# Editing a minibinder against pyridoxamine 5-phosphate oxidase

The target is pyridoxamine 5-phosphate oxidase from Frondihabitans sp. PAMC 28766.

Target sequence: MRDIDGAISTLTDRECWQMLREAPVGRLALSAGSDIDIFPVTFRVDGQSLYFRTSPGLKLAEVGIRSRVTLEVDGYDDATAWSVVAKGSGRHLNSVAELDIAAELRLTTWLPTPTPDVVRIDVESLSGRRFSRATWR

Starting binder sequence: SKRMVIEFLEYIRNEVKKLIEKGDKEERKIYKGYLKEIEKAIKELKSGKISPQEALRRVEKASDKAYKEIKEYLARQ

All structures and binding outcomes here are computed predictions, untested by experiment.

## E60N+Y67I

Q: In the starting binder, our first baseline, Glu60 hydrogen-bonds to target Thr108, and Tyr67 rests on target Pro112. Does E60N+Y67I improve complementarity?

A: No, predicted binding is about unchanged, and the baseline stays. Asn60 loses the hydrogen bond but still touches target Thr108 and Trp110, while Ile67 meets target Thr109, Leu111 and Pro112. Added packing may offset the lost bond.

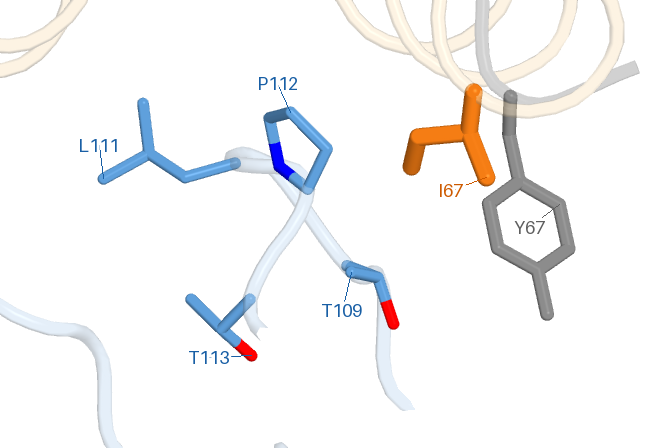
Y67I near target Thr109, Leu111, Pro112 and Thr113, with the old side chain gray, the new one orange and target residues blue. Dashes in these pictures mark polar contacts in a single prediction; the description keeps to bonds found in a majority of the models.

## E7D+L56K

Q: Binder Glu7 forms a salt bridge with target Arg27, and Leu56 lies against target Trp110. Would E7D+L56K be a step backward?

A: Yes, predicted binding worsens. The shorter Asp7 loses the bridge. Lys56 hydrogen-bonds to the backbone of target Pro24 but brings a charge near Trp110. Either edit could be responsible.

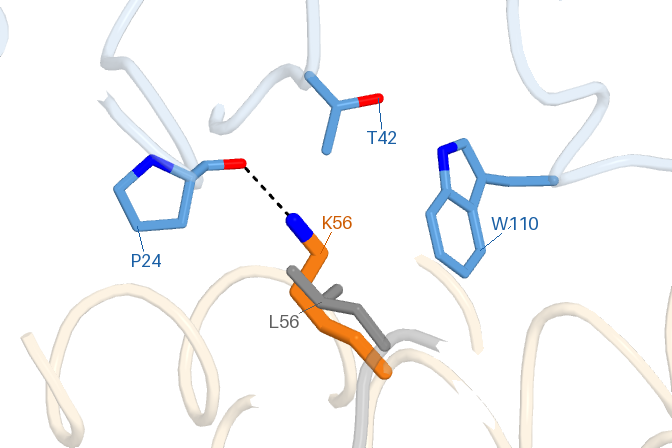
L56K near target Pro24, Thr42 and Trp110.

## F8Q+I70L

Q: Binder Phe8 nestles among target Val25, Pro40, Val41, Thr42 and Trp110, while Ile70 grazes target Pro112. In which direction does F8Q+I70L push binding?

A: Sharply downward in the prediction, which yields no reliable bound structure. Replacing an aromatic ring with a polar amide in a largely nonpolar pocket is the likelier cause.

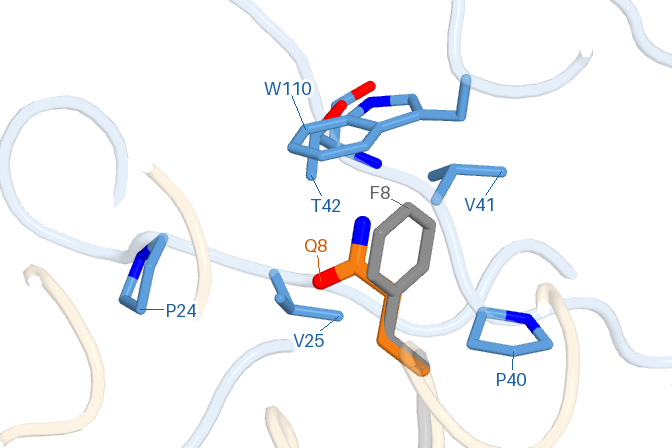
F8Q, overlaid on the baseline's pose, near target Val25, Pro40, Val41, Thr42 and Trp110.

## E60D+S63R

Q: Binder Glu60 hydrogen-bonds to target Thr108, and Ser63 to the backbone of target Thr109. Does the E60D+S63R variant hold on as well as the baseline?

A: Yes, about as well in the model, so the baseline stands. Arg63 keeps the backbone bond and lies along target Thr109 through Pro112, perhaps compensating for the bond that Asp60 gives up.

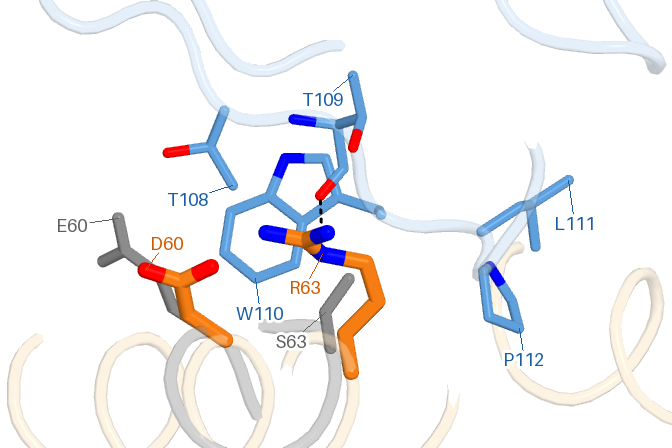
E60D+S63R beside target Thr108 through Pro112.

## E60H+I70W

Q: Binder Glu60 leans on target Thr108 and Trp110, while Ile70 scarcely reaches target Pro112. Does E60H+I70W improve the fit?

A: No, computed binding is much the same. His60 keeps the packing without the hydrogen bond, and Trp70 covers target Pro112 through Pro114. Touching more surface does not guarantee a gain.

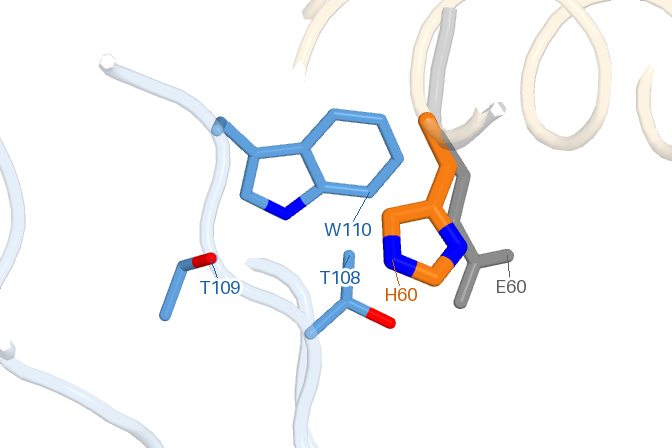
E60H near target Thr108, Thr109 and Trp110.

## I12W+E15H

Q: On the binder's first helix, Ile12 touches target Trp110 and Leu111, and Glu15 touches the same leucine. Would I12W+E15H set the binder back?

A: Yes, predicted binding weakens. Both new rings reach target Leu58, and Trp12 keeps the old contacts, but His15 leaves Leu111. The rings may be too bulky here.

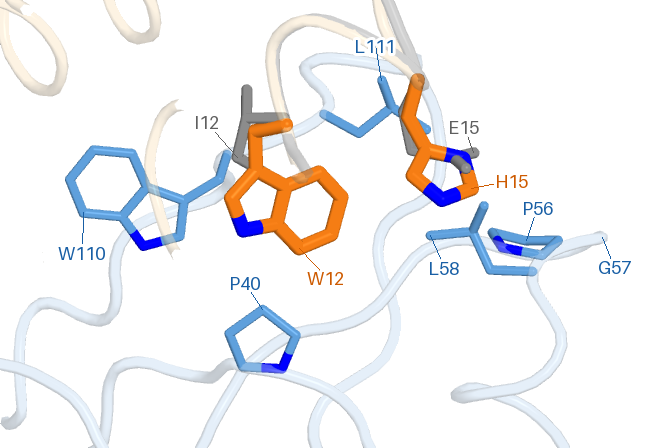
I12W+E15H near target Leu58, Trp110 and Leu111.

## E7L+L56G

Q: Binder Glu7 pairs with target Arg27, and Leu56 flanks target Trp110. Which way does E7L+L56G push binding?

A: Downward, in the prediction. Leu7 finds no lasting partner, Gly56 hardly meets the target, and binder Tyr11 loses target Phe39 and Pro40. Removing both a charge pair and a nonpolar side chain plausibly loosens the interface.

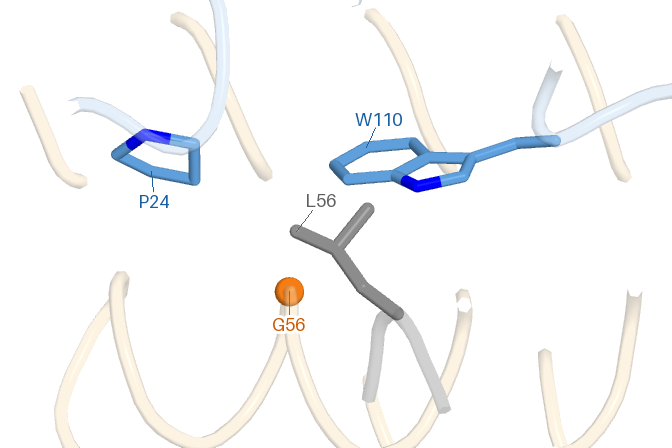
L56G near target Pro24 and Trp110.

## R3H+A66Y

Q: Binder Arg3 brushes target Arg27, and Ala66 sits against target Pro112. Does the R3H+A66Y variant hold on as well as before?

A: Yes, it is predicted to hold even better, and it becomes the baseline. His3 hydrogen-bonds to target Asp74 and touches target Tyr76, while Tyr66 has no consistent contact. The new contacts, or removing a positive charge near Arg27, may help, though neither edit is tested alone.

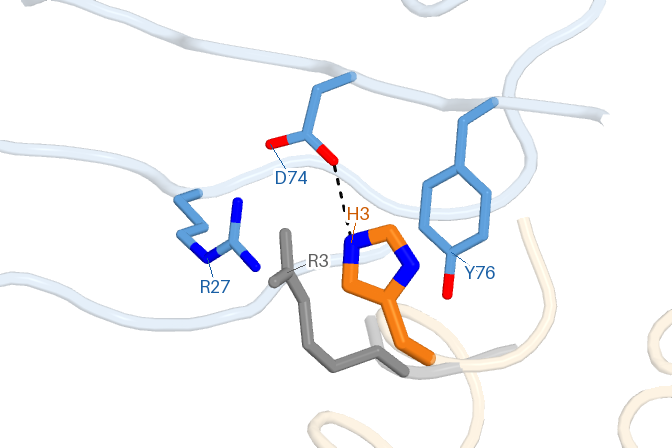
R3H near target Arg27, Asp74 and Tyr76.

## S63A+Y67Q

Q: Binder Ser63 and Tyr67 now hydrogen-bond to the target backbone at Thr109 and Thr113, respectively, and both lie against that loop. Does S63A+Y67Q improve complementarity?

A: Yes, predicted binding improves, and both edits carry forward. Yet both bonds vanish: Ala63 only skims the loop, and Gln67 touches just target Pro112. The contacts do not explain the gain.

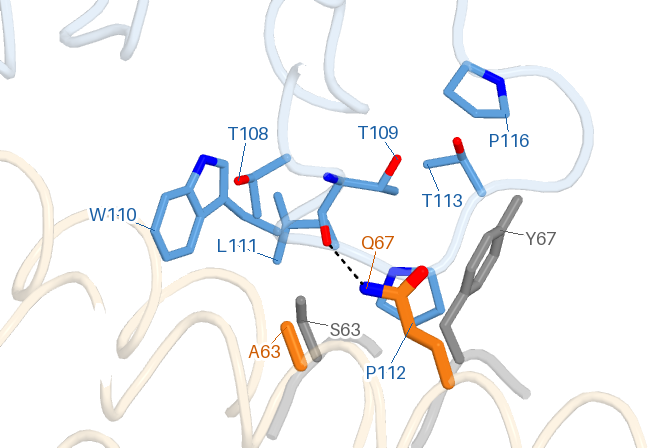
S63A+Y67Q beside target Thr108 through Thr113.

## I38V+K71M

Q: Neither Ile38 nor Lys71 of the binder consistently touches the target. Would I38V+K71M be a step backward?

A: Yes, modelled binding worsens. Met71 reaches target Pro114, but binder His3 and Leu56 lose packing against target Asp74 and Pro24, respectively. Val38 remains off the interface, so any effect it has is probably indirect.

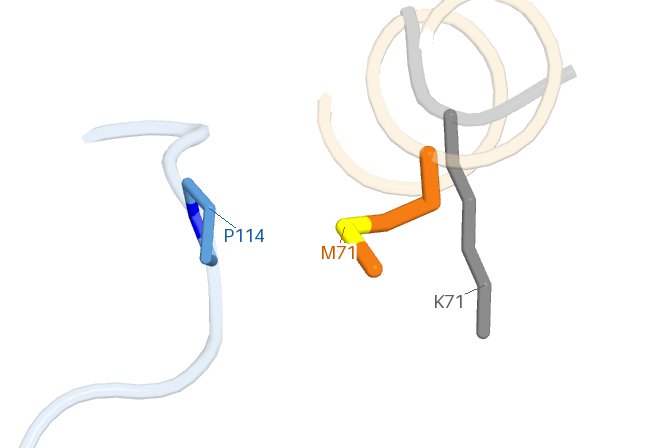
K71M near target Pro114.

## G33A+I70M

Q: Binder Gly33, in the second helix, and Ile70, in the third, make no lasting target contact in this baseline. Where does G33A+I70M push binding?

A: Upward, in the prediction, giving a new baseline. Neither new residue settles on the target, but binder Tyr66 now meets target Trp110, Leu111 and Pro112. Alanine favors helices more than glycine does, so a steadier fold may contribute.

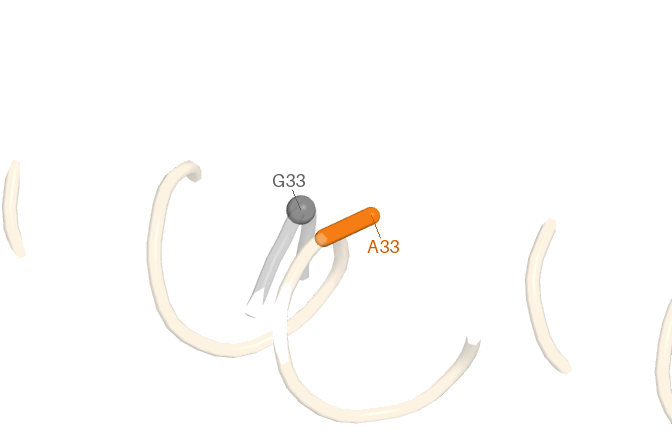
G33A, with no target residue close enough to draw.

## L19H+Y31F

Q: Binder Leu19 rests on target Pro112, which binder Tyr31 only grazes. Does the L19H+Y31F variant hold on as well as before?

A: No, it is predicted to hold less well, although both new residues touch Pro112. The contacts show no clear cause, but polar histidine may suit the proline ring less than leucine does.

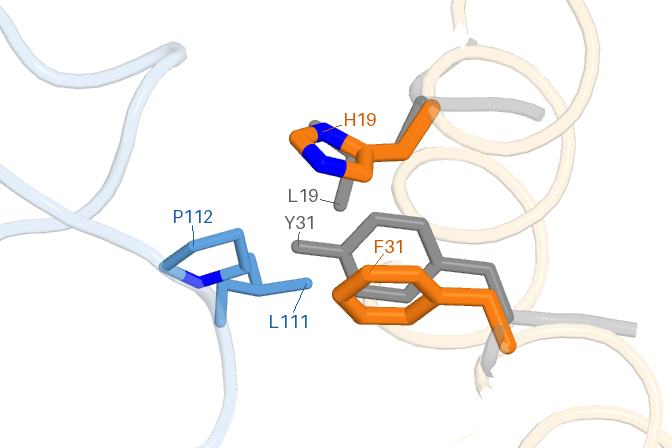
L19H+Y31F near target Leu111 and Pro112.

## Y11M+V16Y

Q: Binder Tyr11 lies on target Phe39 and Pro40 and hydrogen-bonds to target Ser55, while Val16 brushes target Leu111. Does Y11M+V16Y improve complementarity?

A: No, predicted binding is far worse. Met11 retains only Pro40. Tyr16 bonds to the backbone of target Trp110, while binder Tyr34 loses its bond there and Tyr66 loses packing. The new ring may displace them.

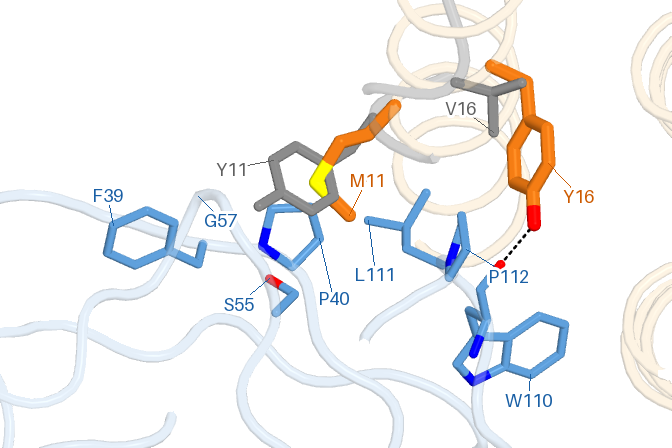
Y11M+V16Y near target Phe39, Pro40, Ser55 and Trp110 through Pro112.

## F8Y+I12F

Q: Binder Phe8 fills the pocket beside target Trp110, and Ile12 meets target Trp110 and Leu111. Would F8Y+I12F be a step backward?

A: Yes, a large one in predicted binding. Both positions keep their partners, but binder Tyr11, Glu15 and Leu19 each lose packing. The added hydroxyl and bulk may lift the first helix out of place.

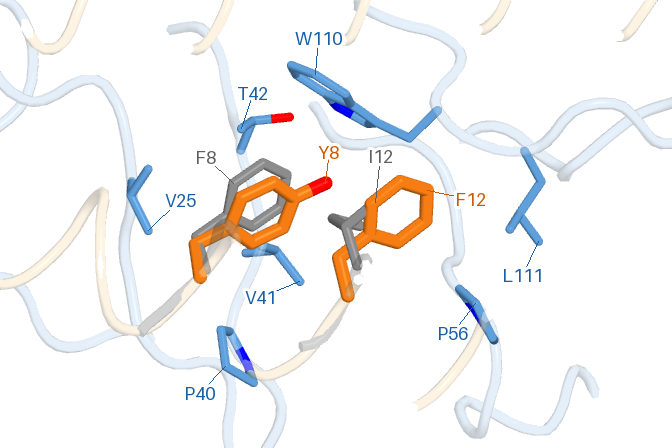
F8Y+I12F near target Val25, Pro40, Thr42, Trp110 and Leu111.

## E7D+A63E

Q: Binder Glu7 pairs with target Arg27 and touches target Pro40, while Ala63 skims target Thr109. In which direction does E7D+A63E push binding?

A: Steeply downward in the model, even though Asp7 keeps the salt bridge this time. Glu63 presses against target Thr109 and Trp110, and binder Tyr66 loses that loop. A carboxylate may be unwelcome there, though shortening residue 7 could also matter.

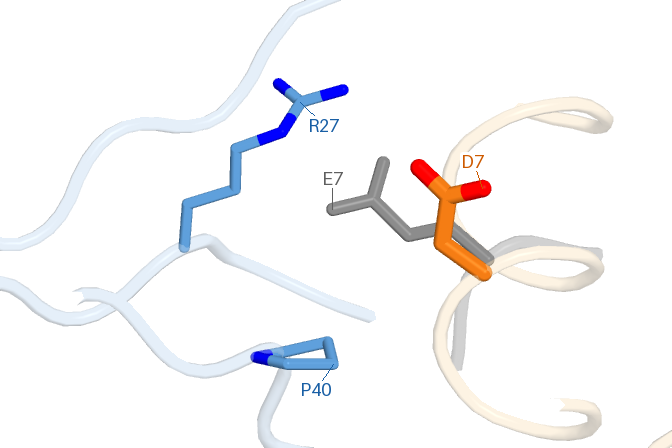
E7D near target Arg27 and Pro40.

## Y11L+L19M

Q: Binder Tyr11 engages target Phe39, Pro40 and Ser55, and Leu19 touches target Pro112. Does the Y11L+L19M variant hold on as well as the baseline?

A: No, its predicted hold is far weaker. Met19 keeps Pro112, but Leu11 merely grazes target Pro56, and binder Glu7 loses its salt bridge. Losing tyrosine's ring and hydroxyl is the likelier cause.

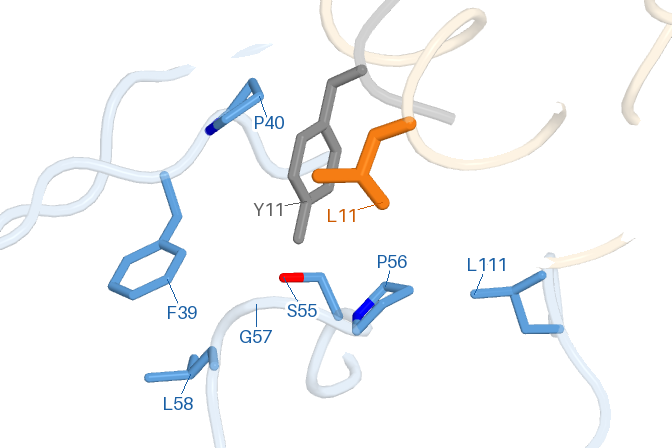
Y11L near target Phe39, Pro40, Ser55 and Pro56.

## M4D+V5Y

Q: Binder Met4 spans target Val25, Gly26, Arg27, Val73 and Asp74, and Val5 touches target Pro24. Does M4D+V5Y improve the fit?

A: No, computed binding worsens. Asp4 forms a salt bridge with Arg27 but sits near the negative Asp74, and Tyr5 shifts to target Val25. Repulsion and lost packing probably outweigh the bridge.

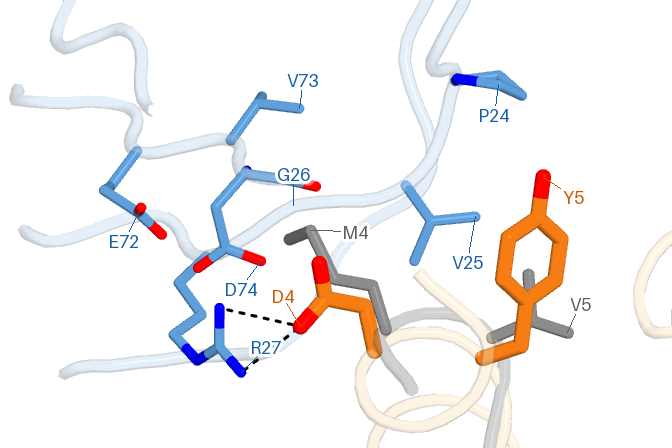
M4D+V5Y near target Pro24, Val25, Arg27 and Asp74.

## What this target wants

The best design carries R3H+G33A+S63A+A66Y+Y67Q+I70M. Its interface is confidently modelled, and its predicted binding is far better than the starting binder's.

Final sequence: SKHMVIEFLEYIRNEVKKLIEKGDKEERKIYKAYLKEIEKAIKELKSGKISPQEALRRVEKAADKYQKEMKEYLARQ

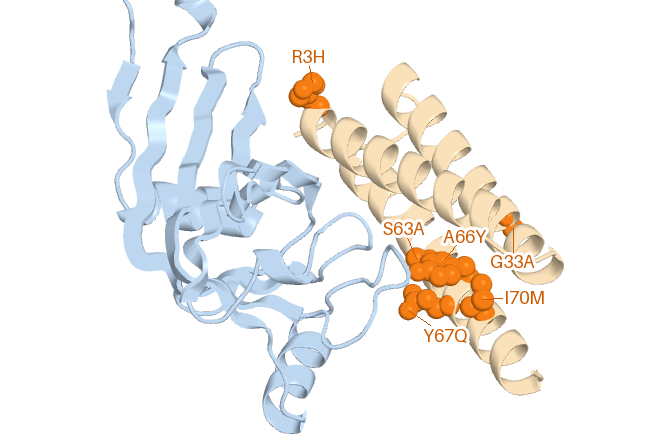
The final complex, with the target pale blue, the binder pale orange and side chains that differ from the start as orange spheres.

Because the edits come in pairs, preferences at single positions are inferences. On the binder's first helix, the predictions favor flexible, nonpolar Met4 across the target's strands and long, acidic Glu7 beside target Arg27. They also favor Phe8 in the nonpolar pocket, Tyr11 against target Phe39, Pro40 and Ser55, and moderately sized Ile12.

Around target Trp110 and Pro112, they favor packing from binder Leu19, Leu56, Val59 and Tyr66, with Tyr34 bonding to the target backbone. Binder position 60 appears to tolerate several polar residues, and small Ala63 with Gln67 fares well.

The predictions argue against a polar residue at binder position 8, replacing Tyr11, enlarging residues 12 or 16, and placing acids at 4 or 63. Every predicted gain here comes from editing the rim or scaffold while leaving the central contacts intact.